# Mutating a nanobody against a DUF3850 domain-containing protein

Target, a DUF3850 domain-containing protein from Eubacteriales: MLDARIGDIVIMNNKYYVPKEKQGKEFEVVSEPWNLCGTMVVKLEGVRGGYAMDGLDLICRSESEGK

Starting nanobody, numbered sequentially: QVQLQESGGGSVQAGGSLRLSCVASGSISSFFAMDWYRQAPGKQRELVAGISNRDVTNYGDFVKGRFTISRDNAKNTVYLQMDSLKPEDTAVYYCAALSFRYGTIDPDYWGHGTQVTVSS

Here is the predicted structure of the unmutated complex.
Amino acid sequence: MLDARIGDIVIMNNKYYVPKEKQGKEFEVVSEPWNLCGTMVVKLEGVRGGYAMDGLDLICRSESEGK
Amino acid sequence: QVQLQESGGGSVQAGGSLRLSCVASGSISSFFAMDWYRQAPGKQRELVAGISNRDVTNYGDFVKGRFTISRDNAKNTVYLQMDSLKPEDTAVYYCAALSFRYGTIDPDYWGHGTQVTVSS
């Protein structure tokens, strides 16, 4: 399972059917993971609600280097 | 349109117990889950407990076995039994009903909240 971090860039991996306009789209993780009744979710920028983490693949890990 | 009404809040001394109720105006079994959240002043809203339509439960780490969520589908009611209360449990407690759609779990409805105050 993805261990998502704020700032990670992810893509929906089609486990939960991805609407055409979101297919192949990259999303930024904007929250830490939380448990919704046995489902681990994160908040994605521009997506309402919590997205199930097992439906996401990591594209780019957040890098918290000093500016 | 579903309405949620919390009750059972109040003031209690540390070590005491309270039982919160959340009554829905519609069938709670049609949602993915029912949750209790809490928010203390100056803090972010945090999950206390949740129960799915399949009776899968989960609890926030701070609960440590002190609270128990349950539901009664015939009464469209979700309960939170809170035992061994601590002053740190002082917060407004909210009931929420959650839907699962296309990978997304979203609280569709929130109650108005009920105040719990625990004094030492």

All structures and binding effects described here are computed predictions, not measurements.

## Round 1

Q: How does p.Leu98Gly, in the nanobody's CDR3, affect the predicted favourability of binding?

A: It goes down. In the parent, meaning the best design so far, Leu98 rests against target Leu36. Glycine removes that hydrophobic side chain, and the variant cannot be placed reliably on the target. The parent stays.

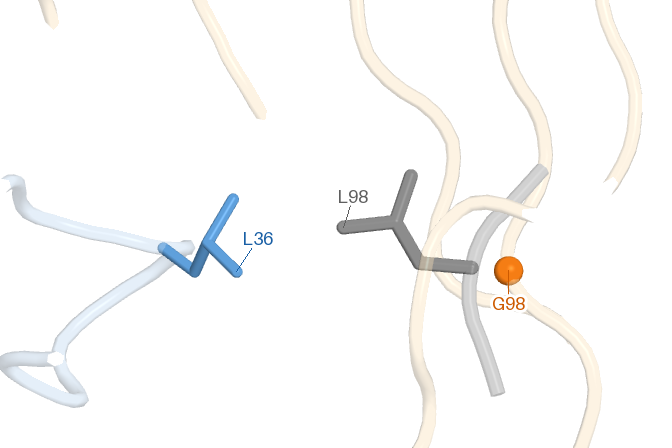
p.Leu98Gly is overlaid on the parent's pose near target Leu36, with the old side chain gray, the new residue orange and the target blue. These views use one predicted model apiece and draw its polar contacts as dashes; the text counts only contacts that most of the models share.

## Round 2

Q: If p.Asn58Ser in CDR2 were the only difference from the parent, would predicted binding remain the same?

A: Yes, roughly. Asn58 lies against target Cys37, whereas the shorter serine only grazes target Asn35 and Cys37. Asparagine's packing therefore seems to contribute little. The parent is retained.

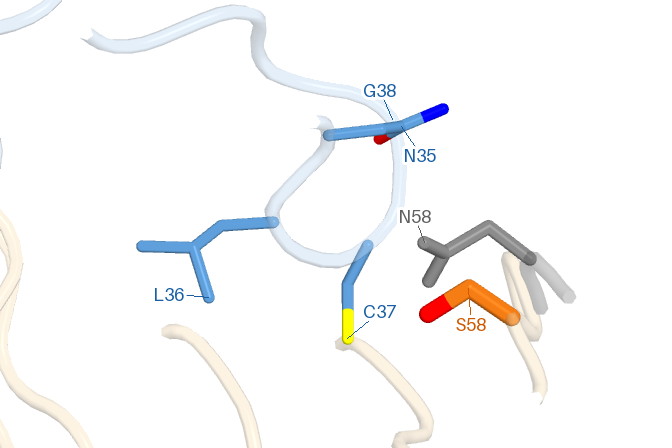
p.Asn58Ser is shown beside target Asn35, Leu36, Cys37 and Gly38.

## Round 3

Q: p.Gly103Leu in CDR3: keep or toss, binding-wise?

A: Toss; predicted binding worsens. Gly103 makes a backbone-to-backbone hydrogen bond with target Ala52, and the leucine variant finds no convincing binding position. This close approach may depend on glycine's small size or flexibility.

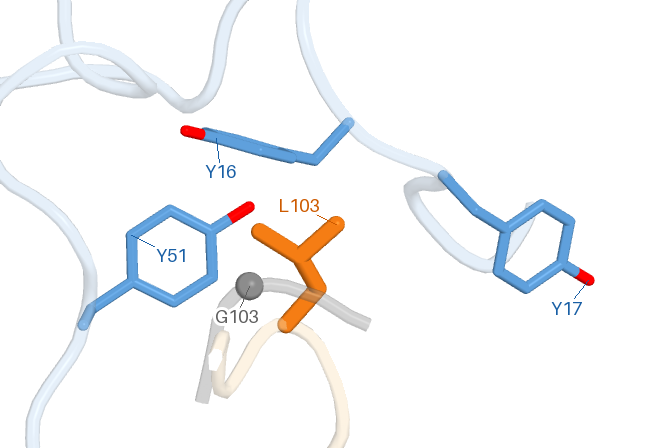
p.Gly103Leu is shown with target Tyr16, Tyr17 and Tyr51.

## Round 4

Q: What does p.Leu98Glu in CDR3 do to the computed favourability of binding?

A: It lowers it, so the parent stays. A charged side chain replaces the leucine touching target Leu36, and the modelled complex becomes uncertain. Together with round 1, this suggests that the position needs hydrophobic bulk.

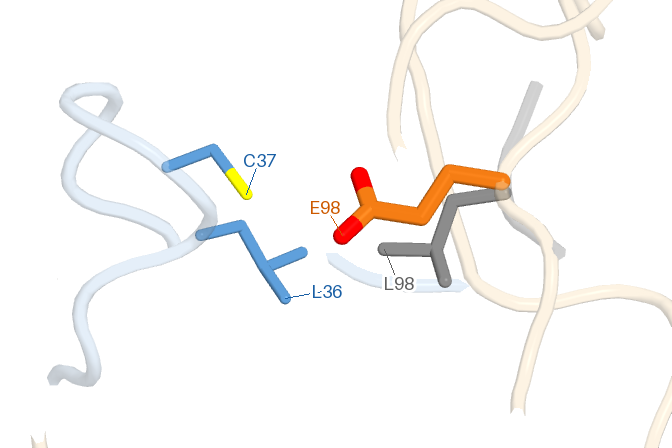
p.Leu98Glu is overlaid on the parent's pose near target Leu36 and Cys37.

## Round 5

Q: With p.Ile51Phe in CDR2 as the only change, would predicted binding hold steady?

A: No, it would decrease, and the mutation is dropped. Ile51 only brushes target Cys37, yet with phenylalanine no dependable pose emerges. So slight a contact does not explain the loss; the ring might disturb the nanobody's own packing.

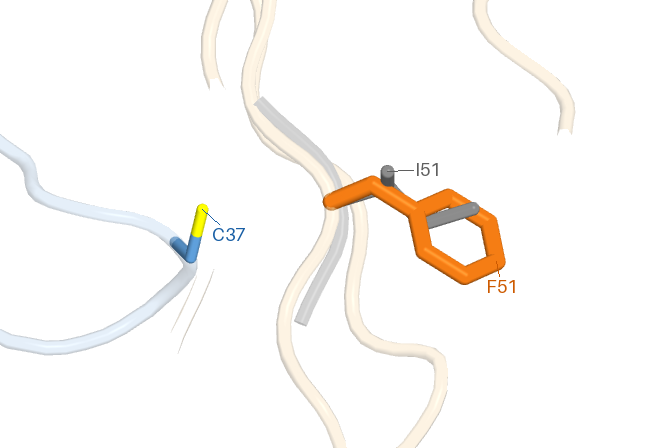
p.Ile51Phe is overlaid on the parent's pose near target Cys37.

## Round 6

Q: p.Ile51Val in CDR2: keep or toss?

A: Either; predicted binding is about the same. Valine, like isoleucine, makes only glancing contact with target Cys37, so a slightly smaller branched side chain appears to be tolerated. The parent keeps Ile51.

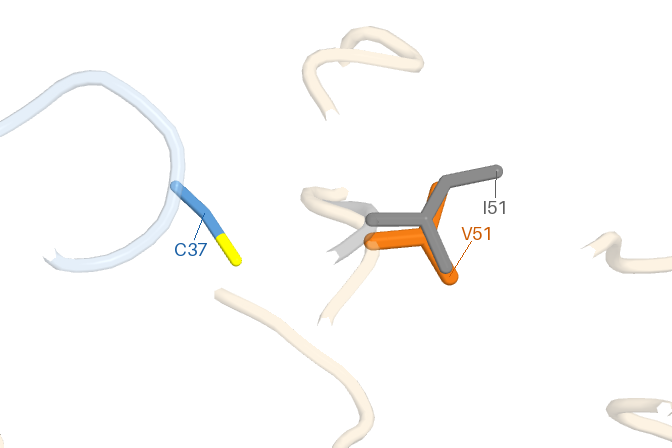
p.Ile51Val is shown beside target Cys37.

## Round 7

Q: How is the predicted favourability of binding affected by p.Thr104Gln in CDR3?

A: It goes up, and this variant becomes the parent. Threonine merely skims target Val47, Arg48, Gly50 and Tyr51. Glutamine packs against Val47, Arg48 and Tyr51, and hydrogen-bonds to target Lys22 and the Arg48 backbone. Its longer reach and amide tip probably both help.

Nearby, binder Tyr102 leaves target Tyr17 and bonds through its backbone to target Tyr51, while binder Asp106 gains a hydrogen bond to the target's Gly49 backbone.

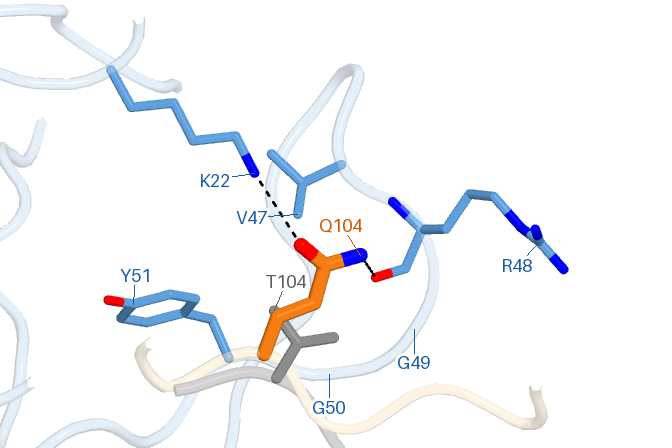
p.Thr104Gln is shown with target Lys22 and Val47 through Tyr51.

## Round 8

Q: If p.Asn58Gln in CDR2 were the only difference from this parent, would predicted binding remain the same?

A: No, it would increase, so Gln58 is carried forward. Asparagine packs only against target Cys37. Glutamine keeps that contact, reaches target Leu36 and hydrogen-bonds to the Cys37 backbone. One extra methylene apparently brings the amide within bonding range.

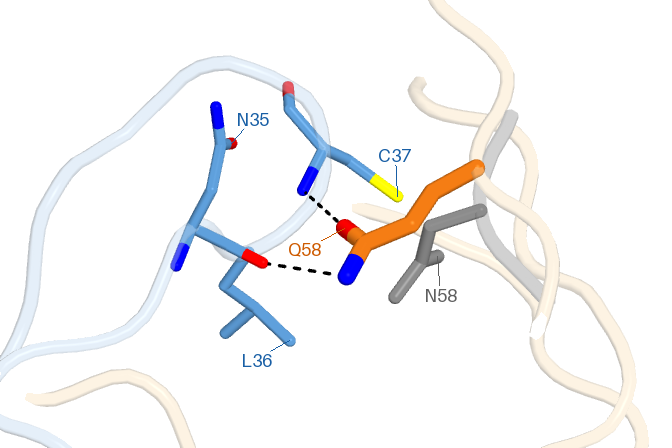
p.Asn58Gln is shown with target Asn35, Leu36 and Cys37.

## Round 9

Q: p.Tyr102Pro in CDR3: keep or toss, as far as binding goes?

A: Toss; predicted binding is far worse. Tyr102 leans on target Val18 and Pro19, and its backbone hydrogen-bonds to target Tyr51. The proline variant has no trustworthy placement. Proline lacks a backbone NH and restricts the chain, so it may distort the loop.

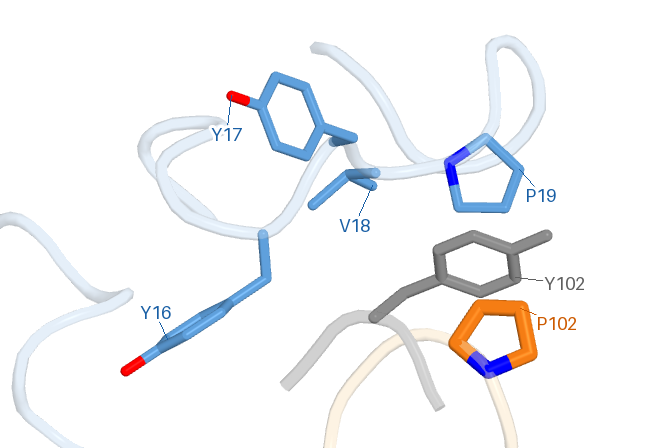
p.Tyr102Pro is overlaid on the parent's pose near target Tyr16 through Pro19.

## Round 10

Q: What happens to the computed favourability of binding with p.Phe100Arg in CDR3?

A: It rises, and Arg100 joins the parent. Phenylalanine packs against target Tyr16; arginine preserves the packing and adds a hydrogen bond to the same residue. A long chain with a polar tip plausibly suits both tyrosine's ring and its hydroxyl.

Meanwhile, binder Tyr102 loses its backbone bond to target Tyr51 but settles against target Met12, Tyr16 and Tyr51.

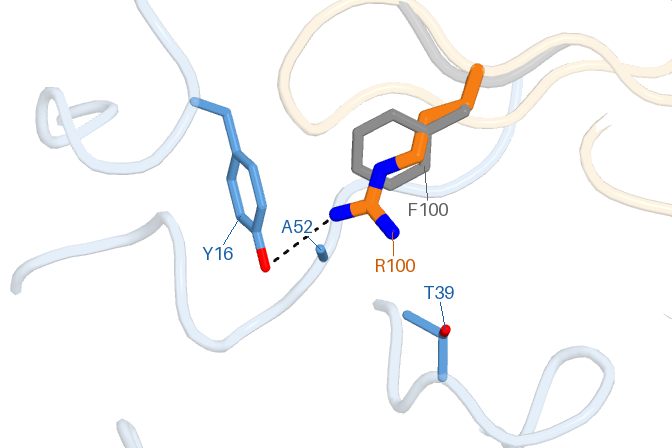
p.Phe100Arg is shown with target Tyr16, Thr39 and Ala52.

## Round 11

Q: If p.Phe32Tyr in CDR1 came together with p.Tyr102Gly and p.Pro107Ile in CDR3, would predicted binding stay the same?

A: No, it would increase, and all three enter the parent. Phe32 rests on target Leu36 and Thr39, whereas tyrosine, with its added hydroxyl, hydrogen-bonds to Thr39 and the backbones of target Leu36 and Cys37. Pro107 hardly meets target Arg48, but Ile107 bonds to it through its own backbone. Binder Arg100 also gains a hydrogen bond to target Thr39.

Some contacts go. Gly102 gives up tyrosine's packing against target Met12, Tyr16, Val18, Pro19 and Tyr51, and only grazes Tyr16 and Tyr17. Binder Gln104 stops packing against target Arg48. The new bonds may outweigh these losses, but no single mutation can be credited.

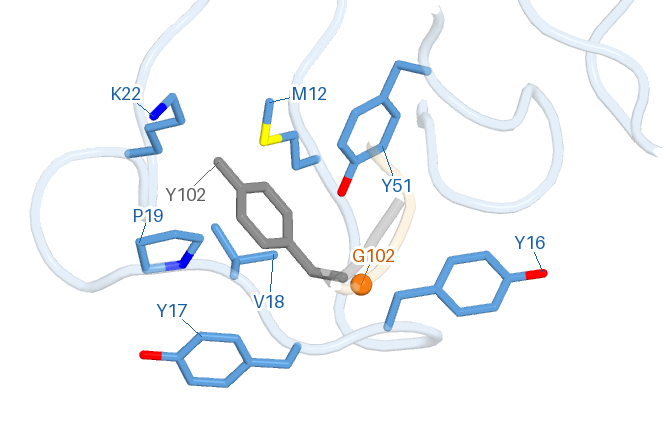
p.Tyr102Gly is shown with target Met12, Tyr16 through Pro19, Lys22 and Tyr51.

## Round 12

Q: p.Gln104Trp in CDR3: keep or toss?

A: Toss; modelled binding weakens. Gln104 sits against target Val47 and Tyr51 and hydrogen-bonds to the target's Arg48 backbone. Tryptophan retains only the Tyr51 contact, and binder Leu98 loses its packing against target Leu36. The bulky ring seems a poor substitute for a flexible amide.

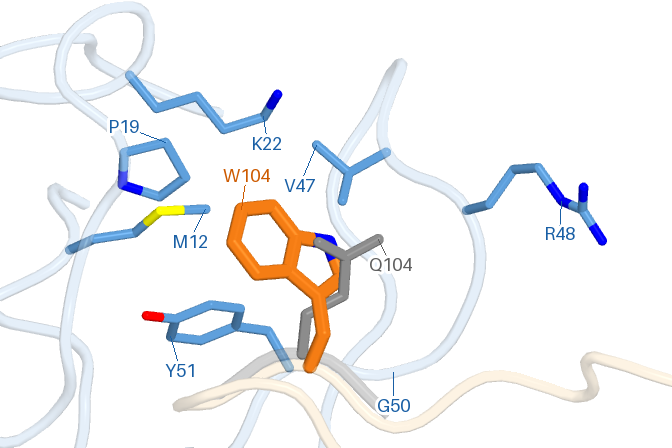
p.Gln104Trp is shown among target residues including Lys22, Val47, Arg48 and Tyr51.

## Round 13

Q: How does p.Gly103Asp in CDR3 affect the predicted favourability of binding?

A: It falls sharply, and the parent stays. Aspartate keeps glycine's backbone bond with target Ala52 and adds packing against target Tyr51, Ala52 and Gly55. Binder Tyr32 gains a bond to the target's Thr39 backbone, and binder Gln104 packs against target Arg48 again.

However, binder Arg100 loses both its packing and its hydrogen bond with target Tyr16, and binder Gln58 loses a bond it now makes to the target's Asn35 backbone. A side chain at position 103 may shift the interface at a cost that new contacts cannot repay.

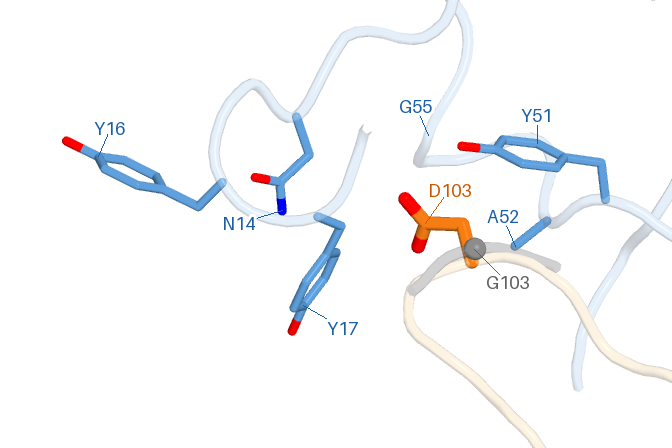
p.Gly103Asp is shown with target Asn14, Tyr16, Tyr17, Tyr51, Ala52 and Gly55.

## Round 14

Q: If p.Tyr32Val in CDR1, p.Ser52Arg in CDR2 and p.Leu98Arg in CDR3 were the only differences from the parent, would predicted binding remain the same?

A: No, it would decrease greatly, so none is kept. Val32 makes no lasting contact, forfeiting tyrosine's hydrogen bonds to target Leu36, Cys37 and Thr39. Arg52 presses on target Cys37, which serine only brushes. Arg98 trades leucine's packing against target Leu36 for faint contact with Leu36 and Cys37.

Binder Ala33 and Val56 also come away from target Cys37, and binder Gln58 loses its bond to the target's Asn35 backbone. This whole patch appears to loosen, though the blame cannot be assigned to one mutation.

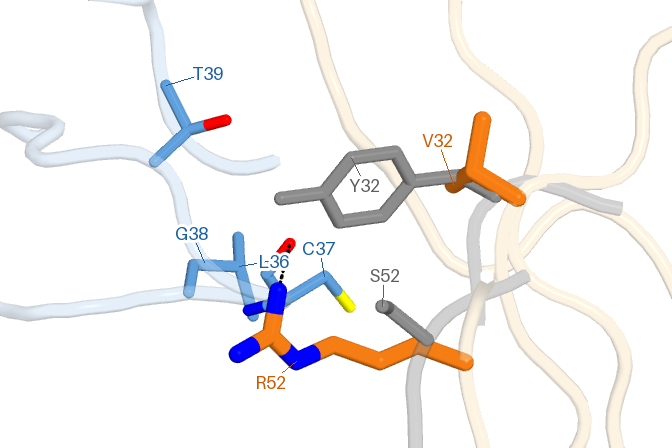
p.Tyr32Val and p.Ser52Arg are shown with target Leu36 through Thr39.

## Round 15

Q: p.Gln104Tyr in CDR3: keep or toss, binding-wise?

A: Toss; predicted binding worsens. Tyrosine lies against target Arg48, Gly49 and Tyr51, and binder Gln58 gains packing against target Asn35. Missing are glutamine's contact with target Val47 and its bond to the Arg48 backbone. Tryptophan loses these too, which suggests that they matter more than aromatic packing.

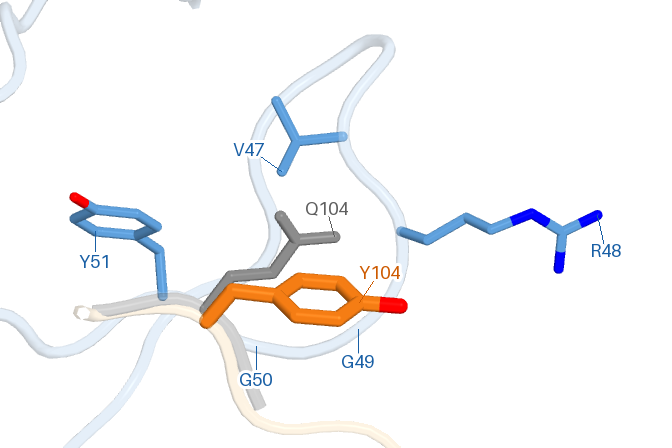
p.Gln104Tyr is shown with target Val47 through Tyr51.

## Round 16

Q: How is the computed favourability of binding affected by p.Gln58Lys in CDR2?

A: It drops steeply, so Gln58 stays. Glutamine hydrogen-bonds to the backbones of target Asn35 and Cys37, while lysine scarcely touches either. An amide both donates and accepts hydrogen bonds, but lysine only donates. Since serine's similarly faint contact is tolerated in round 2, against an asparagine parent, the loss may reflect both the missing bonds and an unpaired charge.

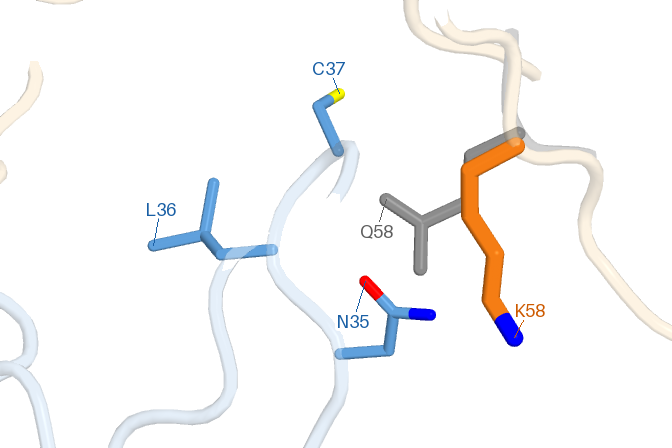
p.Gln58Lys is shown with target Asn35, Leu36 and Cys37.

## Round 17

Q: With p.Val56Ile in CDR2 as the sole change, would predicted binding remain the same?

A: Yes, approximately. Both side chains rest on target Cys37, and isoleucine also reaches target Gly38 without evident benefit. The parent keeps Val56.

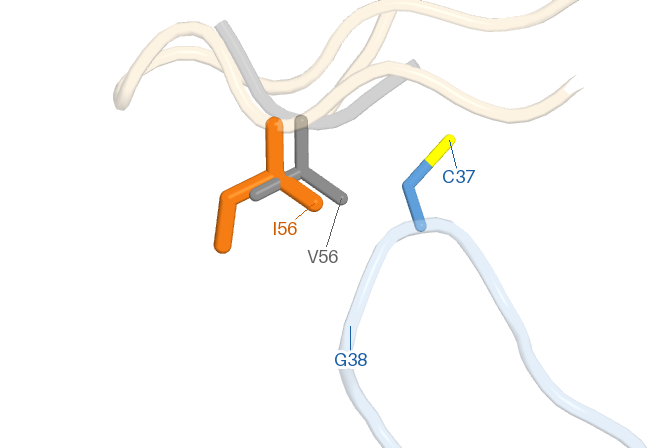
p.Val56Ile is shown beside target Cys37 and Gly38.

## The final design

The best design is the one from round 11, carrying p.Phe32Tyr, p.Asn58Gln, p.Phe100Arg, p.Tyr102Gly, p.Thr104Gln and p.Pro107Ile. It is predicted to bind far better than the starting nanobody, and its interface is modelled with confidence.

Final sequence: QVQLQESGGGSVQAGGSLRLSCVASGSISSFYAMDWYRQAPGKQRELVAGISNRDVTQYGDFVKGRFTISRDNAKNTVYLQMDSLKPEDTAVYYCAALSRRGGQIDIDYWGHGTQVTVSS

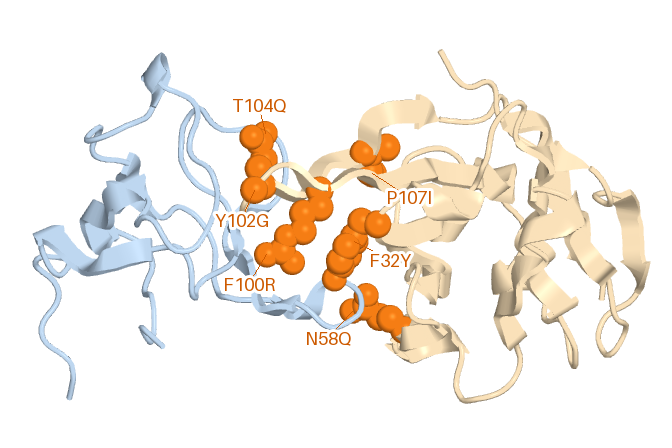
The final complex is shown with the target pale blue, the binder pale orange and side chains that differ from the start as orange spheres.

## What this target wants from a binder

Around target Asn35 to Thr39, the predictions favour hydrogen bonds to the backbone alongside hydrophobic packing. Binder Tyr32 and Gln58 supply the bonds, binder Ala33 and Val56 cover target Cys37, and binder Leu98 meets target Leu36.

Along target Val47 to Ala52, they favour a closely fitted CDR3. The backbones of binder Gly103, Ile105 and Ile107 bond to target Ala52, Gly50 and Arg48 respectively, and Ile105 also packs against target Leu36 and Thr39. Binder Gln104 offers an amide to the Arg48 backbone, while binder Asp106 forms a salt bridge with that arginine's side chain. At binder position 100, arginine's long, hydrogen-bonding side chain links target Tyr16 and Thr39.

In the binder, the predictions argue against glycine or glutamate at 98, leucine or aspartate at 103, proline at 102, lysine at 58 and aromatic rings at 51 or 104. They favour preserving the established hydrogen bonds over simply adding contacts.